Sequence changes in a minibinder against elongation factor P Lys34 hydroxylase

The target is translation elongation factor P Lys34 hydroxylase from a Xanthomonadales bacterium.

Target sequence: MIKLSKFVQLLNENYLSQYNTKITGGFDEPFYQASKGINQAEIRFAHDYIRSALHELAHWCVAGVKRRKIDDFGYWYAADGRSQKQQDRFFKLEIVPQAIEWSFSLICGVRFEASVDNLNNQITGIDEFKFNLNKQLELYLKQGFPKRTKEIIQLLAKYQGIKAPHTFLDENHQQPSLSYSQIYKNTSEGSKA

Starting binder: MERLDKFKGMTAKELFAEGLIHFTLRFNDPEYESAGNPPITDEEIKEMAAEFVKDVKKALAKQ

The two are predicted to dock like this:
């Protein structure tokens, strides 16, 4: 399992700087701050939670040039939870970024937890979401990962001593655990482990 | 809370425009599509922007 401080150092020193970007923790909530003047863009993750860092990095990997030029506050959800329609949309939109997060988690030796982020106990579709995450990762293994995702996998795999990251991912992906209530609630204890 | 500071003092129309810009840039993007993400319709973007207005106002009222 990679240490958070090393993960941050590795990405900032060896990858993100080519995009005028850094990844930084210690915040109450995640946030992407676009570059301003001489300041690098900043991928901000919650507190010292490695799962928050992996989650935000995955979302960054699918953010295009235009989106990366503006501040990005992510999704905004009411504390009383989402309706089933809203949750179905959330599931649809999270398949790709969480499949990427899962790939990074596996390489880093971090337990992946699918984030459903809903306080409503009567929400359905969780098993289908997990199935779709696995199908998406299988698709990436068959057809290739997005450019920045692939480059980051290669960097992390090199540090972790994983010589064949494609084979490693193919052999080691298993159905993700459920993360519940808020995106980062379940990662607080796991991120510190 | 830093996230909310940008939106303080905005009217509902201003917040809706912000949401439209945010979700359009997120979902009408070649890199989003090439990553394998599902297509998002203009109507879905409008719905998300309307939800964004409600959610931001609710969060600001809790301060």

All structures, and the effect of every change, are computational predictions rather than measurements.

The first variant makes E31Q and N37V in the starting binder, which serves as the baseline. Binder E31 forms salt bridges with target R68 and R148 and touches G64, while N37 rests on target V96. Predicted affinity falls. Q31 hydrogen-bonds to the target backbone at C61 and V62, V37 meets target K92, and binder A35 loses its hold on target V62 and Y140. A neutral amide probably suits the arginines less than an acid does, though V37 may contribute.

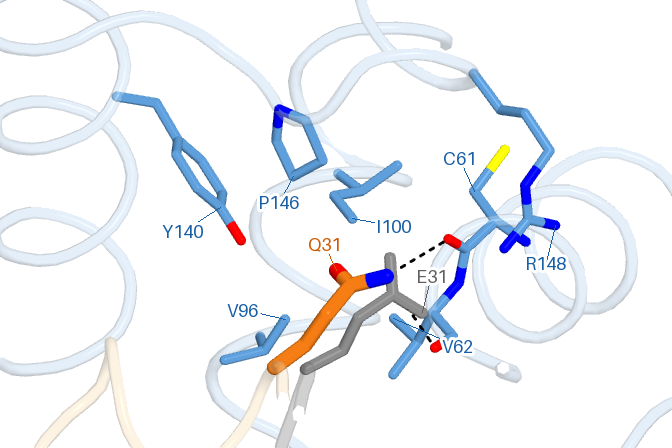
E31Q near target C61, V62 and R148, with the old side chain gray, the new one orange and target residues blue. Only one of the repeated predictions is pictured each time, with dashes for its possible hydrogen bonds; the text goes by what most predictions agree on, which may be fewer bonds.

D55I and K58H alter binder helix 4, where D55 contacts target W76 and Y77 and K58 pairs with target D80. The modelled interaction gets much weaker. The binder cannot be placed reliably, leaving no new contacts to interpret, but a mostly uncharged histidine may be a poor partner for D80.

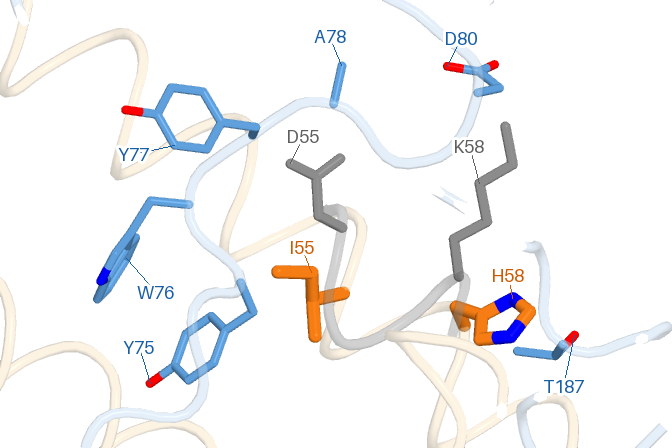
D55I and K58H with target W76, Y77 and D80.

D29A and E47K replace two binder acids: D29 hydrogen-bonds to the backbone of target G64, and E47 bridges to target K85 and R89. This variant is a poorer predicted binder. Neither new residue keeps a stable contact, the binder shifts, and its E31 separates from target R68. Repulsion between K47 and the basic target residues is plausible, as is a cost from the lost hydrogen bond.

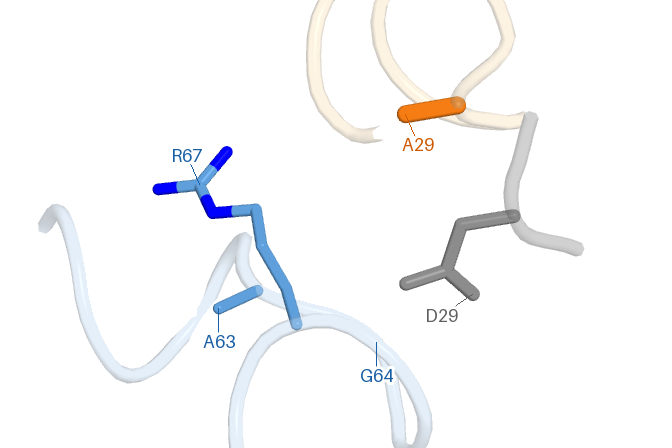
D29A beside target A63, G64 and R67.

The next variant combines R26Y with N37K. Binder R26 forms a salt bridge with target D72 but lies against the like-charged R67, and N37 touches target V96. Predicted affinity decreases. Y26 contacts target R67, D72 and L93, K37 finds no lasting partner, and binder A35 leaves target V62. Any relief of charge repulsion apparently fails to offset the losses.

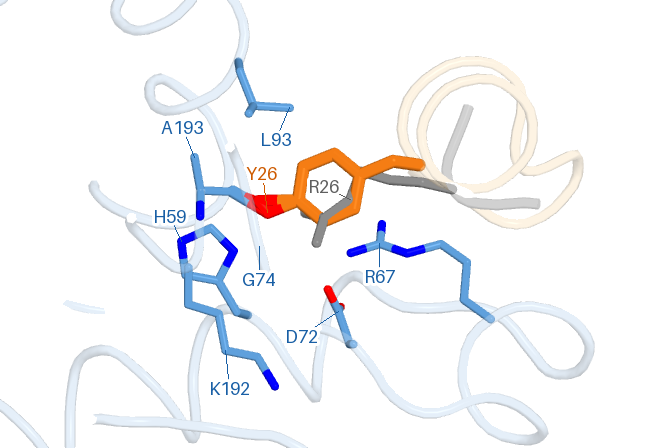
R26Y among target R67, D72 and L93.

P38A and K58Y replace a binder loop proline that rests on target K92 and the lysine paired with target D80. The variant underperforms by a wide margin in silico. No dependable binding arrangement emerges, so the cause is uncertain: alanine may loosen the loop, and tyrosine cannot supply the salt bridge.

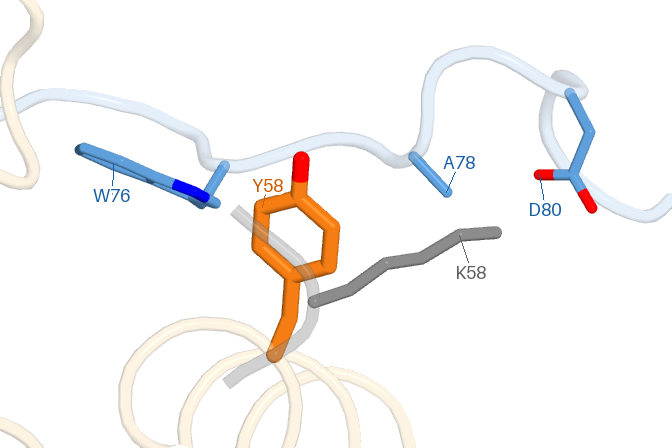
K58Y near target W76, A78 and D80.

Y32W and D55N follow. Y32, in binder helix 3, only grazes target V62 and L93, while D55 lies against target W76 and Y77. Predicted affinity rises, and both changes enter the baseline. W32 now sits firmly on V62 and L93, and N55 keeps Y77 but gives up W76. The larger indole probably covers the hydrophobic patch more fully, although its effect is not separated from that of N55.

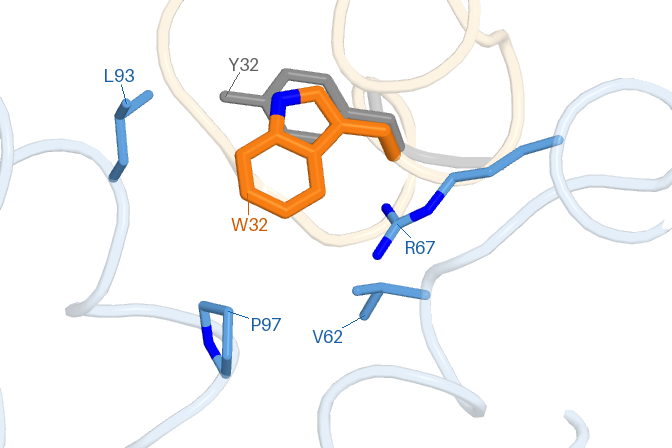
Y32W with target V62, L93 and P97.

N37L and F52M change binder N37, which contacts target V96, and F52, which in this baseline just brushes target W76. The result is a much poorer predicted binder. L37 retains V96 and M52 settles against W76, but binder W32 loses target V62 and binder I40 loses target L93. The local packing seems to come at the expense of hydrophobic contacts elsewhere.

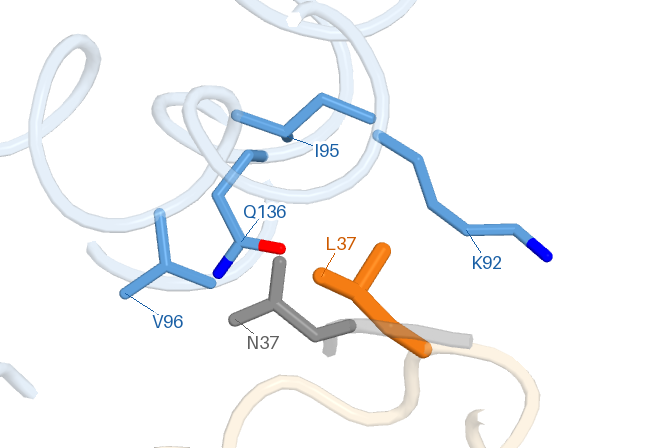
N37L near target K92, I95 and V96.

K58R and K62G lie toward the binder's C-terminus, where K58 is in marginal contact with target D80 and K62 with target A79. Predicted affinity is essentially unchanged, and the baseline stays. R58 forms a salt bridge with D80 and touches A79, while G62 has no persistent contact. The new ion pair may add little, or its benefit may be cancelled by the glycine.

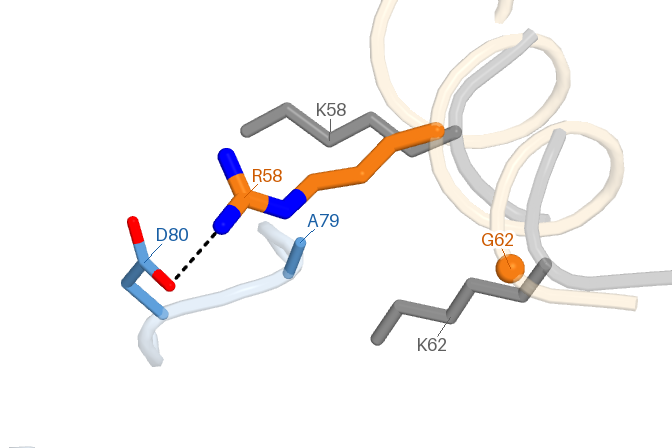
K58R and K62G beside target A79 and D80.

F27Y adds a hydroxyl to a ring in binder helix 2 that leans on target L93. The variant performs about as well as the baseline in silico and is not kept. Y27 makes the same contact, suggesting that the ring does the work and the hydroxyl is merely tolerated.

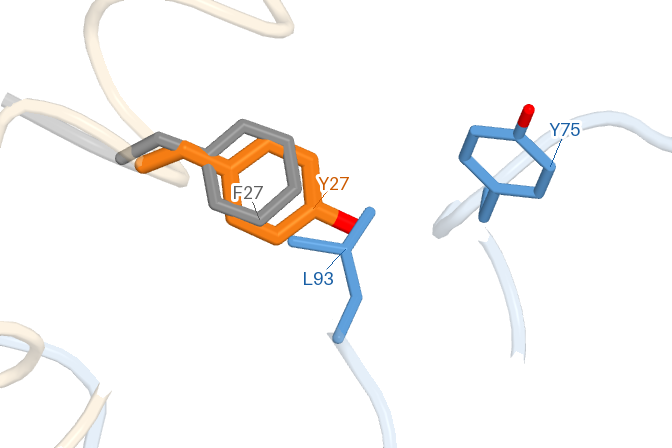
F27Y with target Y75 and L93.

L4T and A35S are made together. L4, in binder helix 1, has no consistent target contact here, whereas A35 touches target V62 and hydrogen-bonds through its backbone to target Y140. Predicted affinity falls sharply. The binder's position becomes uncertain, so contacts cannot show which change is responsible.

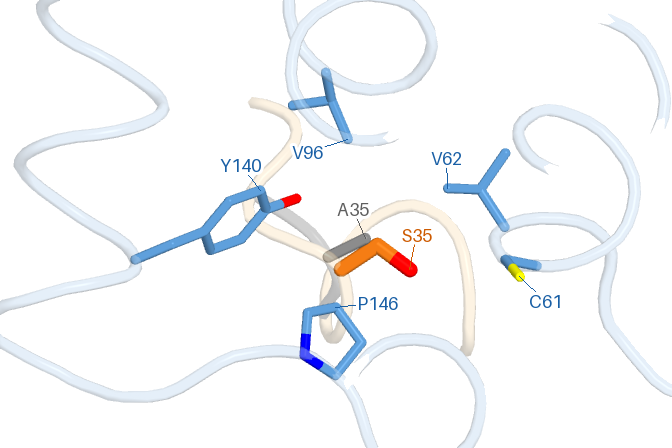
A35S near target V62, Y140 and P146.

A35S is then made alone, again replacing the alanine that meets target V62 and Y140. The modelled interaction holds steady, and the baseline keeps alanine. S35 preserves both contacts, which points to L4T, alone or in combination, as the source of the preceding loss. Leucine may support the binder's own fold in a way that the smaller, polar threonine cannot.

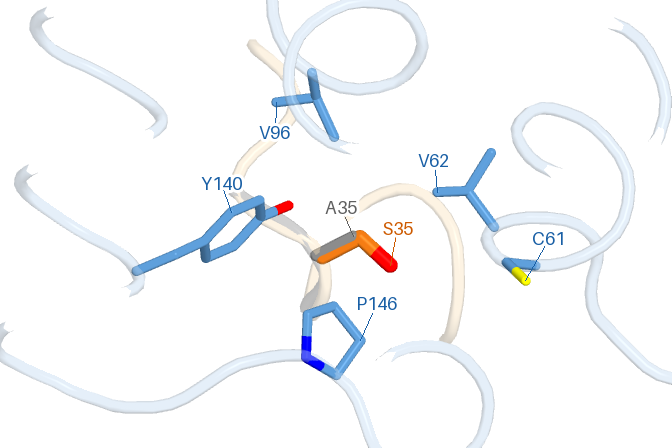
A35S with target C61, V62 and Y140.

R3H and N37G come next. Binder R3 forms a salt bridge with target E29 and touches F73, and N37 lies on target V96. This variant outperforms the baseline in silico and replaces it. H3 rests against target E29 and F31 without the salt bridge, G37 scarcely reaches V96, and binder A35 gains target P146. Glycine may let the loop relax, and histidine may suit the aromatic F31, but neither change is isolated.

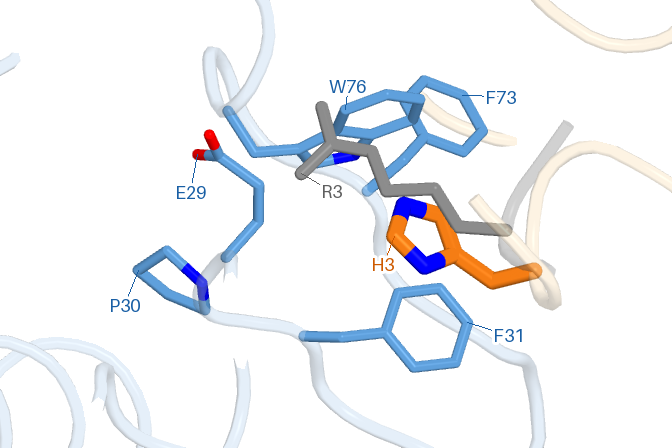
R3H among target E29, F31 and F73.

H22L replaces a residue in binder helix 2 that touches target I70 and hydrogen-bonds to the backbone of target D71. Predicted affinity stays about level, so histidine is retained. L22 contacts target D72 instead, and binder E2 gains a salt bridge with target R44, possibly an even exchange.

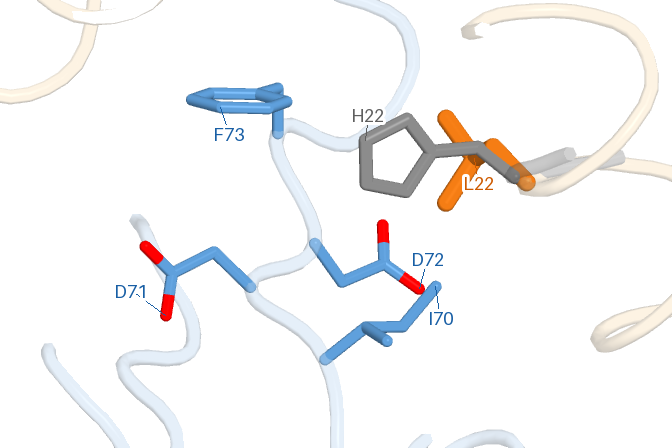
H22L beside target I70, D71 and D72.

E51Q and F52I change neighbours in binder helix 4. E51 hydrogen-bonds to target Q86 and pairs with R89, while F52 lies against target F73. Predicted affinity decreases greatly. Q51 keeps the hydrogen bond without the salt bridge, and I52 has no stable partner. The binder moves, parting its R26 from target D72 and its F27 from target L93. Loss of the charge, the ring or both could underlie the movement.

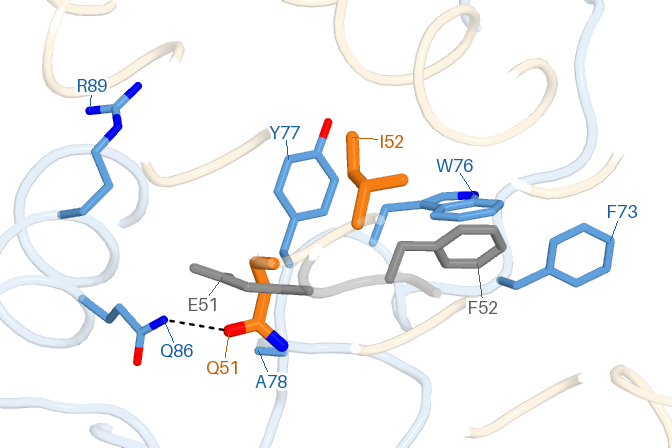
E51Q and F52I with target F73, Q86 and R89.

E51D and F52L revisit the same contacts with target Q86, R89 and F73, using a shorter acid and another aliphatic residue. The modelled interaction gets far weaker. D51 preserves both its hydrogen bond and its salt bridge, yet L52 only skims target W76, and the binder again shifts and loses those R26 and F27 contacts. Removal of the F52 ring is therefore the likelier shared cause.

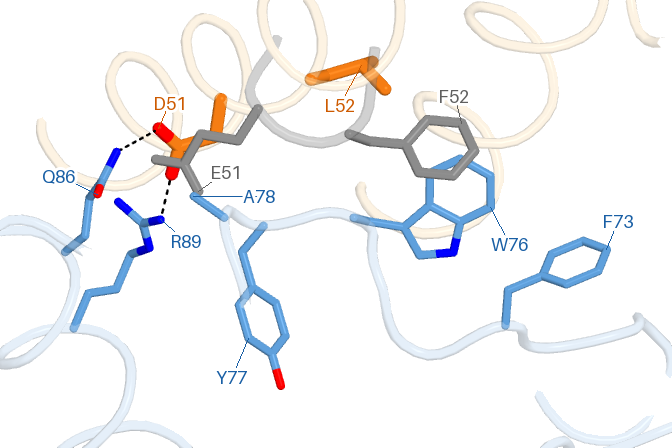
E51D and F52L with target W76, Q86 and R89.

F23V shrinks a residue in binder helix 2 that has no regular contact with the target. Predicted affinity increases, and the change joins the baseline. V23 meets target W76, while binder H22 gains hydrogen bonding to target R67. Binder R26 now hydrogen-bonds to target H59, and its charge no longer sits close to that of R67. The smaller side chain probably makes room for W76 and lets the helix seat more closely.

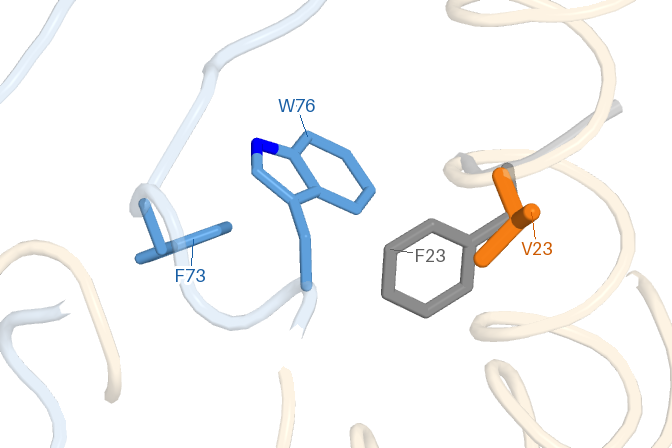
F23V near target F73 and W76.

L4G and E44K are applied to this baseline, in which binder L4 touches target F73, and E44 lies along target R89 and pairs with K92. The variant is a far poorer predicted binder. Its placement is too uncertain to read contacts from. Glycine removes a hydrophobic side chain and may destabilize helix 1, while lysine would face positive target charges.

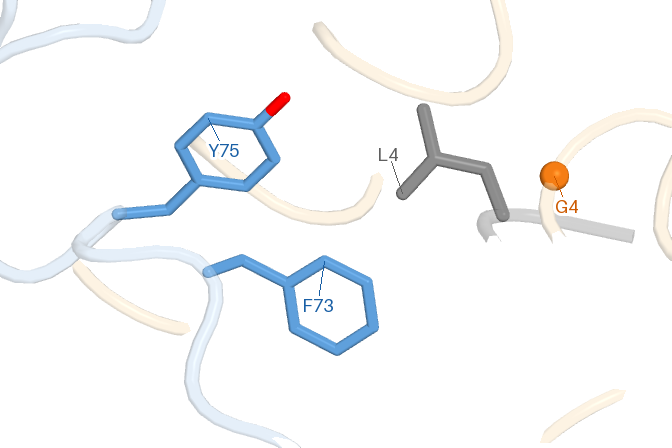
L4G beside target F73 and Y75.

E31Y and F52A replace the binder glutamate that bridges target R68 and R148 and the phenylalanine now resting on target Y75. Predicted affinity falls steeply. The model yields no trustworthy complex, but the result agrees with earlier variants that remove this acid or this ring.

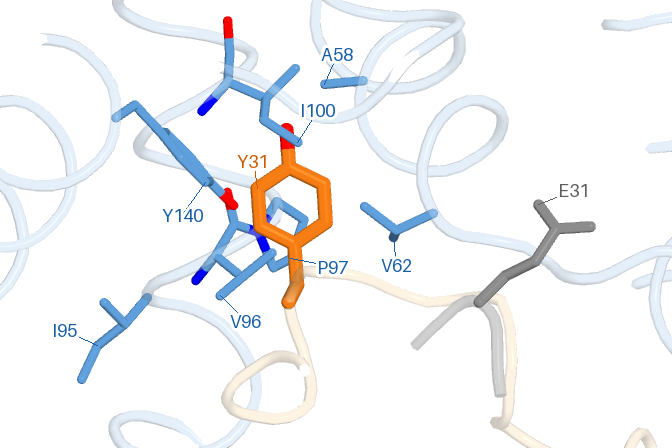
E31Y with target V62, V96 and Y140.

The best design carries R3H, F23V, Y32W, N37G and D55N. It is a far better predicted binder than the start, and its interface is modelled with confidence.

Final binder: MEHLDKFKGMTAKELFAEGLIHVTLRFNDPEWESAGGPPITDEEIKEMAAEFVKNVKKALAKQ

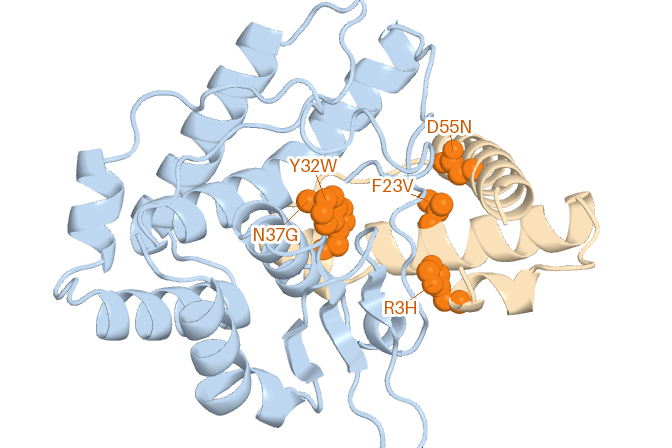
The final complex, with the target pale blue, the binder pale orange and side chains that differ from the start as orange spheres.

Against this target, the predictions favor a hydrophobic centre flanked by acids. A large aromatic at binder position 32 covers target V62, L93, V96 and P97, while binder V23, F27 and M48 gather around target W76. Valine in place of phenylalanine at 23 is the only gain traced to a single change. Position 27 accepts phenylalanine or tyrosine, and alanine or serine at 35 keeps the backbone hydrogen bond to target Y140. Around this centre, binder E31 pairs with target R68 and R148, E44 with target K92, and E47 with target K85 and R89.

The predictions also favor keeping binder L4, R26 and the aromatic F52, with a basic residue at 58 and glycine at 37. They argue against removing or reversing the charges at 31, 44 and 47, shrinking L4, putting a non-aromatic residue at 52, or placing valine, leucine or lysine at 37. These preferences rest on paired changes, so each is an inference, best supported where losses recur, as they do at binder position 52.